Antibody Fv recognition of a bacterial DUF7660 domain-containing protein

The target was a bacterial DUF7660 domain-containing protein, possibly a single domain of a longer chain. Its binding site spanned helices and loops, combining aromatic and aliphatic surfaces with several acidic side chains.

Target sequence: MGDRLFEVLEAVQDEASFVGFAELLAADRRSADSLAITLDGFQGEWANQSIADFLEAASAWATSSSFGELPGPKPSNPWQAFALFLWAGRIYE

Starting Fv: VH: EVQLVQSGAEVKKPGESLKISCKGSGYRFESYQIGWVRQMPGKGLEWMGMIFVPFSDTRYSPSFQGQVTISADKSITTAYLQWSSLKASDTAMYYCARFSFRLKNGKPPPWGQGTLVTVSS VL: DIVMTQTPLSSPVTLGQPASISCRSSQSVLDPLLGTQLSWLQQRPGQPPRLLIYKVSNRLSGVPDRFSGSGAGTDFTLKISRVEAEDVGVYYCMQTYRGTITFGGGTKVEIK

The predicted pose of the binder on its target:
Amino acid sequence: MGDRLFEVLEAVQDEASFVGFAELLAADRRSADSLAITLDGFQGEWANQSIADFLEAASAWATSSSFGELPGPKPSNPWQAFALFLWAGRIYE
Amino acid sequence: EVQLVQSGAEVKKPGESLKISCKGSGYRFESYQIGWVRQMPGKGLEWMGMIFVPFSDTRYSPSFQGQVTISADKSITTAYLQWSSLKASDTAMYYCARFSFRLKNGKPPPWGQGTLVTVSS
Amino acid sequence: DIVMTQTPLSSPVTLGQPASISCRSSQSVLDPLLGTQLSWLQQRPGQPPRLLIYKVSNRLSGVPDRFSGSGAGTDFTLKISRVEAEDVGVYYCMQTYRGTITFGGGTKVEIK
């Protein structure tokens, strides 16, 4: 499941593929609702459970990594950059 | 329990290569950042760099850029610090640590026990 | 690079007396979202460092309340209200602003 969702993220290039990724991410968040929160604060694959924590995590990743520019190559299009932002909201801690 | 366990002490000669390891357990290794810290004998702490394991994304302190390689292998939950050619000035204690920029649960992030690297002719 | 300057280098203290450690950053470490990115580490003799305090004043679980952090702008202080034998070690301030990390030079606390 995590591999499939990351593969969809990697294929994001336009509005349609971005929205498709976002819909899958929402479904992934909902399926995690029934799982216990681990000692390190994860619920399934999600480091962040609230809307506030999700947005904070995504924003913190974006500023600390300059939207993935450092140290590697940045995303070539803004739709993929937005998808990475959402992914960071899921996992960044 | 959450642990970072480092490989054992190393005694090397200048010019030799070295790869030391930091194995994580008791948490989702693939979801966190692992950083490396150098402590030269009798000196303070120096941040060397880190890897954001989810994206395999590395960031180095300017002082260490090009001097070492940081990597990770998710399949064995292990991070690495690697030199291609050691110098006597690389003699130090090396720590790995799980860094978090957003502490939510109030629990201290783990540090490894340290790996002493001695480089002498 | 953000430079972190600690004083004093050494703080010999009588048991039960207070200790105060100062740290200055070369620039602001205030993140509008995450707060002031200033932490304090303790390294006991022969041990790895451990995090004591994050975001200036927030103690980690298991850290005694005799440890307190304060500060504003670029000036920060760690206080130990009553030094105990187990508090011997080296204390470091650490900044984590915007994905960069630097440490202060360290302050050795020892019993005289």

All structures and outcomes described here were predicted by a model, and none came from experiment. Numbering runs sequentially along each chain, rather than by an antibody scheme. Binder residues carry the prefix VH or VL, and unprefixed residues belong to the target. Each variant was made from and compared with the current lead, the best design up to that point.

1. VH Phe52Leu + VH Ser100Glu raised computed binding. In CDR-H2, the phenylalanine had rested against Tyr92, whereas leucine only grazed Trp61 and Tyr92. In CDR-H3, glutamate gave up the serine's hydrogen bond to the Glu93 backbone. Neither local change explained the gain. Nearby adjustments may have contributed, since VH Pro54 formed a backbone hydrogen bond to Trp87 and VH Phe55 exchanged Leu84 for Ala88 and Tyr92. Both replacements were carried forward.

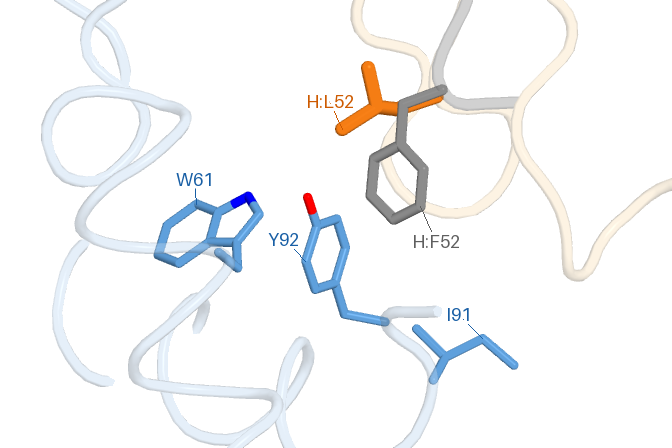
VH Phe52Leu is shown with the old side chain in gray, the new one in orange, and target Trp61, Ile91 and Tyr92 in blue. These views use one predicted model apiece and draw its polar contacts as dashes; only those that persist from model to model count as bonds in the text.

2. VH Ser31Glu left computed binding essentially unchanged. This CDR-H1 residue lay against Phe42 as either serine or glutamate, but the new carboxylate sat near the similarly charged Glu45. Asp40 gained a salt bridge with VH Arg28 and lost a hydrogen bond from VH Tyr32, so the effects may have cancelled. The current lead was retained.

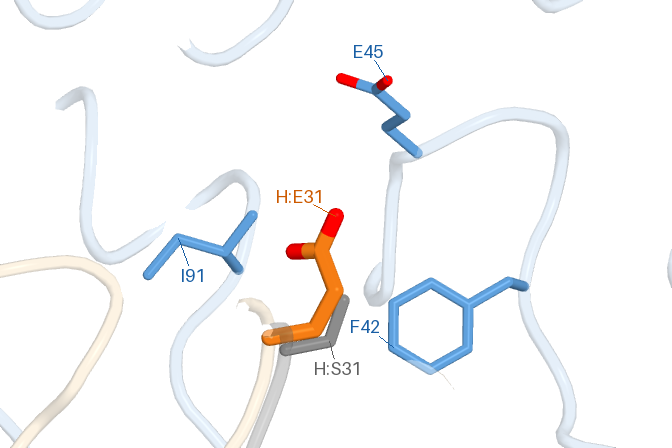
VH Ser31Glu is shown with target Phe42, Glu45 and Ile91.

3. With VH Ser31Asp + VH Glu100Gly, the Fv was about as likely to bind as before, by the model. Aspartate added Ile91 to the existing Phe42 contact, while glycine, like glutamate, scarcely reached Glu93. VH Gln33 gained a hydrogen bond to the Glu93 backbone, but VH Arg102 lost its bond to the Tyr92 backbone. Neither replacement was kept.

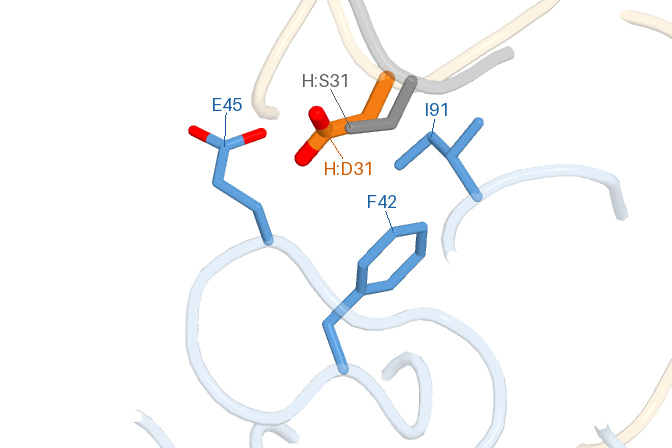
VH Ser31Asp appears beside target Phe42, Glu45 and Ile91.

4. VH Tyr32Lys + VH Arg102Asn was expected to leave affinity much the same. The CDR-H3 arginine had formed salt bridges with Asp53 and Glu56 and hydrogen bonds to Asn48 and the target backbone, whereas the shorter asparagine offered only a hydrogen bond to Glu56. Lysine surrendered the tyrosine's Asp40 and Phe42 contacts but paired with Glu93. That salt bridge, with another from VH Arg28 to Asp40, may have compensated. The current lead stood.

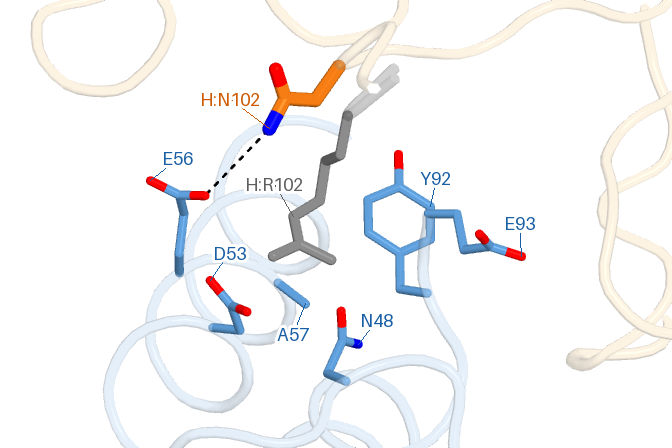
VH Arg102Asn is shown among target Asn48, Asp53, Glu56, Tyr92 and Glu93.

5. VH Gln33His + VH Lys107Arg made the Fv more likely to bind, by the model. Glutamine had only brushed Tyr92 and Glu93, while the histidine ring settled against Tyr92. Arginine stayed as marginal to Leu39 as lysine had been. Ring packing was therefore the more plausible explanation, although neither replacement was tested alone. This variant became the current lead.

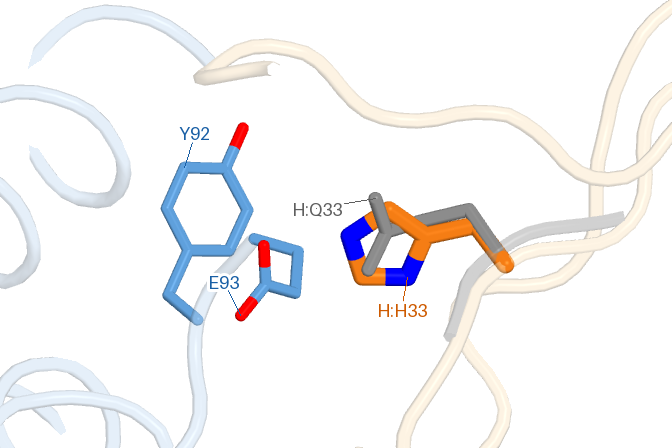
VH Gln33His is shown with target Tyr92 and Glu93.

6. For VH His33Tyr + VH Phe101Tyr, computed binding fell sharply. VH Tyr33 still lay against Tyr92, but VH Tyr101 kept little of the phenylalanine's contact with that ring and lost its main-chain hydrogen bond with Glu93. Enlarging both neighbours of Tyr92 may have displaced CDR-H3. The pair was discarded.

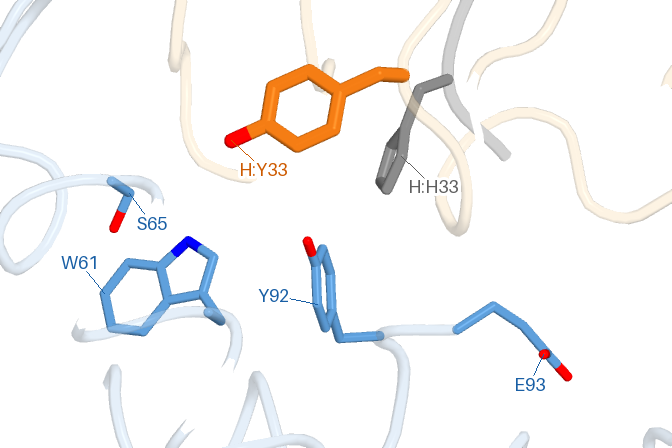
VH His33Tyr appears with target Trp61, Ser65, Tyr92 and Glu93.

7. VH Arg102Met was expected to reduce affinity. Methionine fitted against Glu56, Ala60, Tyr92 and Glu93, but could not reproduce the salt bridge to Glu56 or the hydrogen bonds to Asn48 and the Asp53 and Tyr92 backbones. Nonpolar packing seemed an inadequate substitute in this acidic region, although variant 4 had tolerated a polar replacement alongside a second change. Arginine was retained.

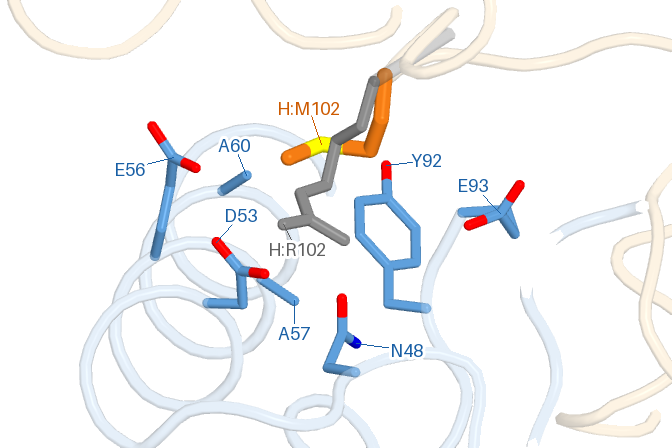
VH Arg102Met is shown among target Asn48, Asp53, Glu56, Ala60, Tyr92 and Glu93.

8. VH Phe101Pro + VH Lys104Leu left the Fv far less likely to bind, by the model. Proline still met Tyr92, but the main-chain hydrogen bond with Glu93 disappeared, consistent with proline's lack of an amide hydrogen. Leucine had no side-chain donor to replace the lysine's bonds to Asn48 and the Ala47 backbone. Either loss could have mattered, and neither replacement was kept.

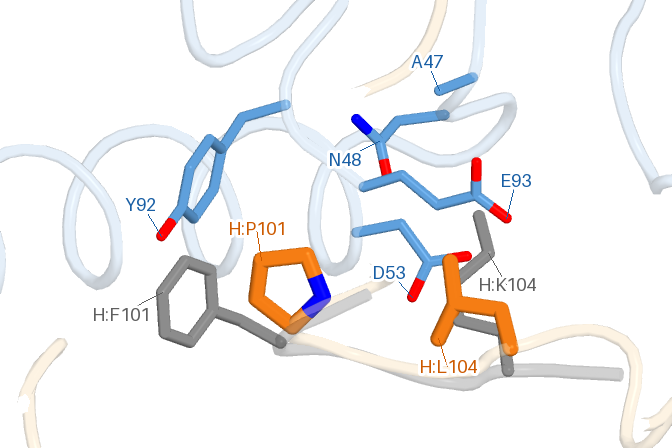
VH Phe101Pro + VH Lys104Leu is shown with target Ala47, Asn48, Asp53, Tyr92 and Glu93.

9. VH Ser31Asp + VH Arg59Asn was expected to reduce affinity greatly. Aspartate touched Phe42 and Ile91 but placed negative charge near Glu45. Asparagine preserved the arginine's contact with Pro71 while losing its hydrogen bonds to the Ser64 side chain and backbone. Because variant 3 had tolerated the same aspartate, albeit in another background, the arginine loss seemed the likelier cause. The variant was set aside.

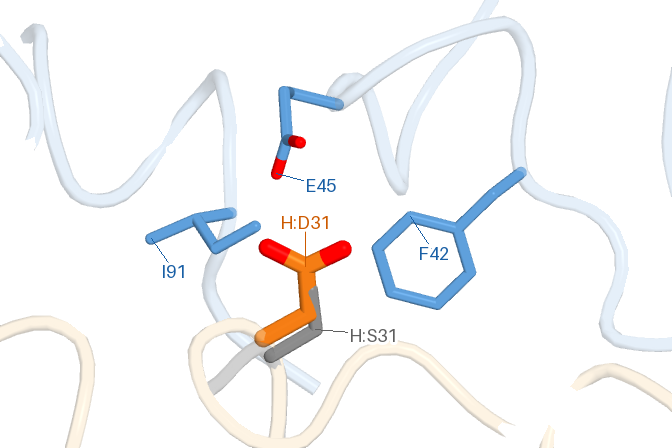
VH Ser31Asp is shown near target Phe42, Glu45 and Ile91.

10. With VH His33Trp + VL Leu34Phe, computed binding went down. Tryptophan kept the Tyr92 packing, hydrogen-bonded to that residue and reached Ser64 and Ser65. In CDR-L1, phenylalanine added Ser59 to the leucine's contacts with Glu56 and Ala60. These broader contacts did not explain the decline, and the current lead remained in place.

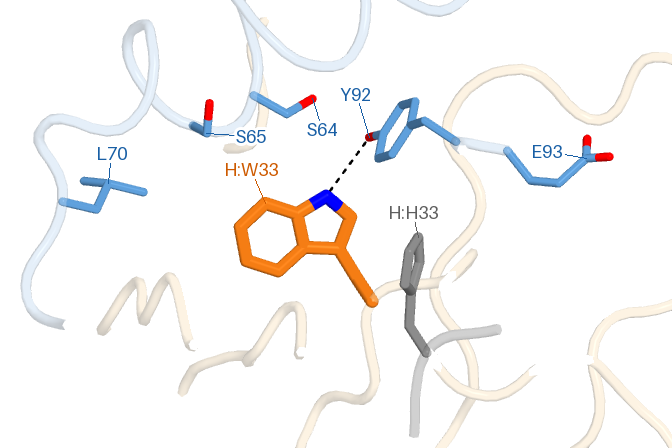
VH His33Trp appears among target Ser64, Ser65, Leu70, Tyr92 and Glu93.

11. VH Arg28His + VH Arg102Tyr made binding much less likely, by the model. VH Arg28 had lain against Phe42 and bonded to the Gly44 backbone, while VH Arg102 had supplied the polar network around Glu56. The variant could not be placed reliably on the target, so its contacts were unknown. Removing positive charge from an Fv facing an acidic site was one possible cause. The pair was dropped.

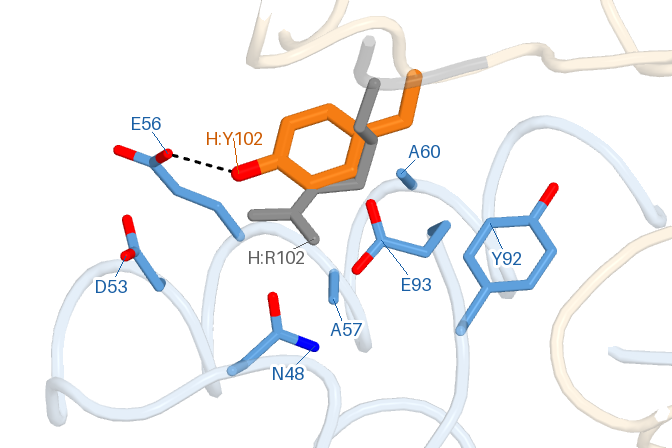
VH Arg102Tyr is shown with target Asn48, Asp53, Glu56, Tyr92 and Glu93.

12. VH Arg28Leu + VH Phe101Tyr lowered computed binding. Leucine only skimmed Phe42 and Gly44, without the arginine's hydrogen bond. This time VH Tyr101 preserved both the Tyr92 packing and the main-chain bond with Glu93, which pointed tentatively to the leucine as the liability. The current lead was unchanged.

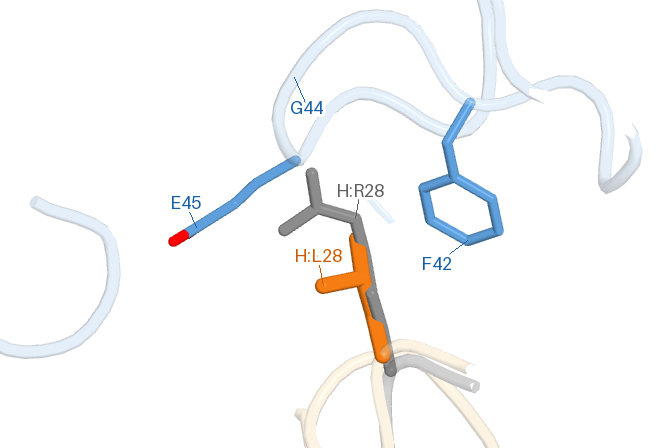
VH Arg28Leu appears beside target Phe42, Gly44 and Glu45.

13. VH Leu52Phe + VH Phe99Ile was expected to enhance affinity. Where leucine had hardly met Tyr92, the restored phenylalanine nestled against Trp61, Ile91 and Tyr92, a hydrophobic surface suited to an aromatic ring. VH position 99 made no lasting target contact in either form, but could have acted indirectly. VH Met50 also reached Ser64, while VH Asp57 bonded to Ser65 and VH Arg59 to the Thr63 backbone. Both replacements entered the current lead.

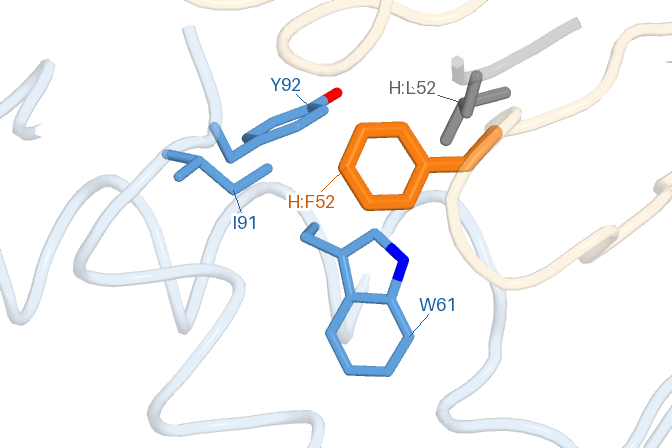
VH Leu52Phe is shown with target Trp61, Ile91 and Tyr92.

14. After VH Tyr32Arg, computed binding dropped steeply. Tyrosine had simply rested on Glu93, and arginine added Phe42 packing and salt bridges to Asp40 and Glu93. However, VH Ser31 lost its hydrogen bonds to the Ile91 and Glu93 backbones, VH His33 lost its bond to Tyr92, and VH Glu100 approached the like charge of Glu93. Disturbing these neighbours apparently cost more than the new ion pairs returned. Tyrosine was kept.

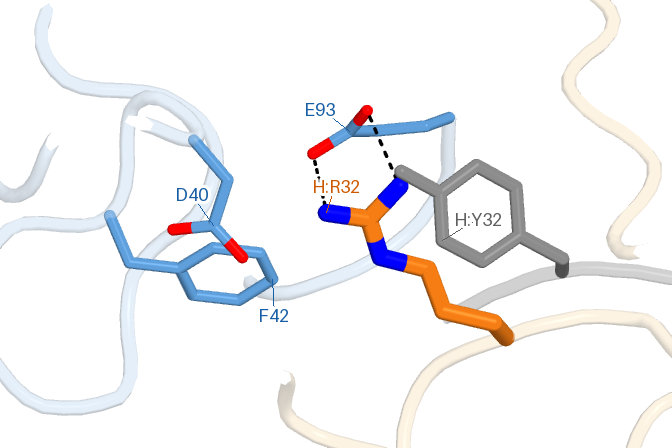
VH Tyr32Arg appears with target Asp40, Phe42 and Glu93.

15. The variant carrying VH Arg28Met + VH His33Leu was far less likely to bind, by the model. Methionine lay along Phe42, Gly44 and Glu45 without the arginine's hydrogen bond or salt bridge. Leucine likewise touched Tyr92 without the histidine's hydrogen bond, and VH Ser31 again lost its bonds to the target backbone. Polar interactions thus seemed to matter beyond packing, though the two effects could not be separated. Neither replacement was adopted.

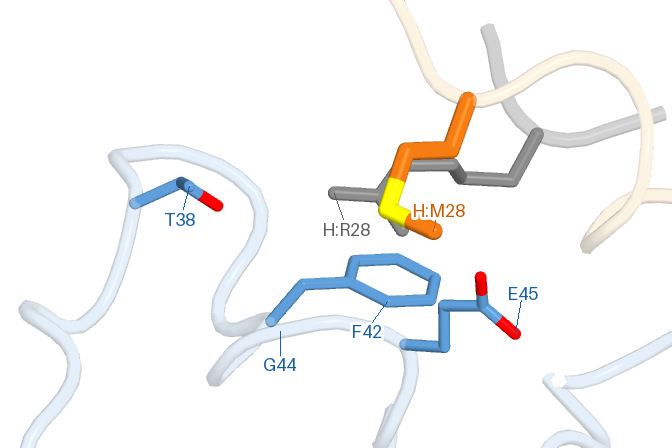
VH Arg28Met is shown near target Thr38, Phe42, Gly44 and Glu45.

16. With VH Val53Pro, computed binding went up. Neither residue made persistent contact with the target, and the only new interaction was a salt bridge from VH Arg28 to Asp40. Proline restricts backbone motion and may have steadied CDR-H2 between VH Phe52 and VH Phe55, although the contacts did not establish this. The variant became the current lead.

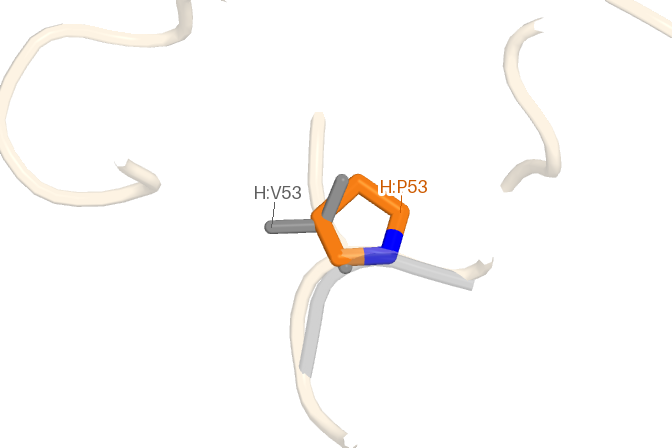
VH Val53Pro is shown with no target residue close enough to be drawn.

17. VH Arg28Leu + VH Arg102Tyr was expected to reduce affinity severely. Leucine lost the arginine's hold on Asp40, Phe42 and Gly44. Tyrosine preserved the packing at its position and hydrogen-bonded to Asp53 and Glu56, but lacked the Glu56 salt bridge and the bonds to Asn48 and the Tyr92 backbone. A new salt bridge from VH Lys104 to Asp53 apparently could not offset the loss of both arginines. The pair was not carried forward.

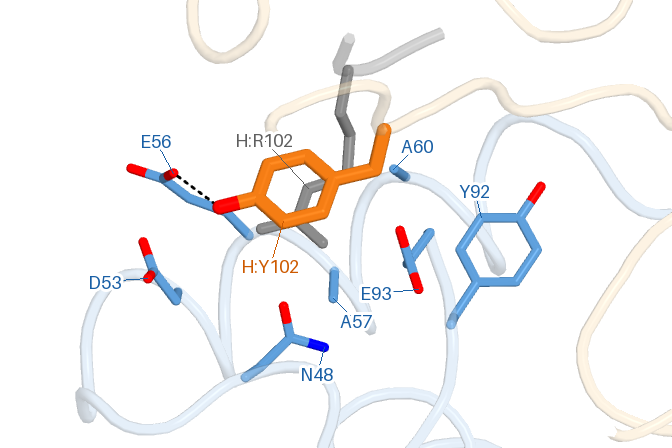
VH Arg102Tyr appears among target Asn48, Asp53, Glu56, Ala57, Ala60, Tyr92 and Glu93.

The best design overall was variant 16, which had a confidently predicted interface and was far more likely to bind than the starting Fv, by the model. It differed from the start by VH Gln33His + VH Val53Pro + VH Phe99Ile + VH Ser100Glu + VH Lys107Arg.

Final Fv: VH: EVQLVQSGAEVKKPGESLKISCKGSGYRFESYHIGWVRQMPGKGLEWMGMIFPPFSDTRYSPSFQGQVTISADKSITTAYLQWSSLKASDTAMYYCARIEFRLKNGRPPPWGQGTLVTVSS VL: DIVMTQTPLSSPVTLGQPASISCRSSQSVLDPLLGTQLSWLQQRPGQPPRLLIYKVSNRLSGVPDRFSGSGAGTDFTLKISRVEAEDVGVYYCMQTYRGTITFGGGTKVEIK

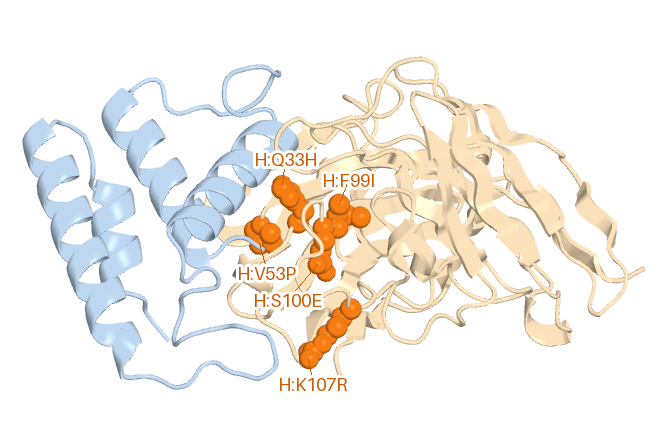
The final complex is shown with the target in pale blue, the binder in pale orange, and side chains that differ from the start as orange spheres.

Taken together, the predictions favored an aromatic centre flanked by basic hydrogen-bond donors. At the centre, VH Phe52 covered Trp61, Ile91 and Tyr92, while VH Phe55, which was never varied, met Phe6, Trp61, Leu84 and Trp87. Proline was preferred at VH position 53, and the compact, polar histidine ring at VH position 33 suited Tyr92. VH Ser31 and VH Tyr32 held the stretch from Ile91 to Glu93. On the flanks, the favored arrangement placed VH Arg28 by Asp40 and Phe42, VH Arg59 by Ser64, VH Arg102 by Asp53 and Glu56, and VH Lys104 by Asn48, with VL Leu33 and VL Leu34 resting on Glu56.

The predictions generally disfavored exchanging those basic residues for uncharged ones, although only VH Arg102 was replaced alone. They also disfavored arginine at VH position 32, and every paired change that replaced VH His33 or VH Phe101. Added bulk or new salt bridges did not reliably raise computed binding, and were best avoided where they disturbed the hydrogen bonds around Tyr92 and Glu93.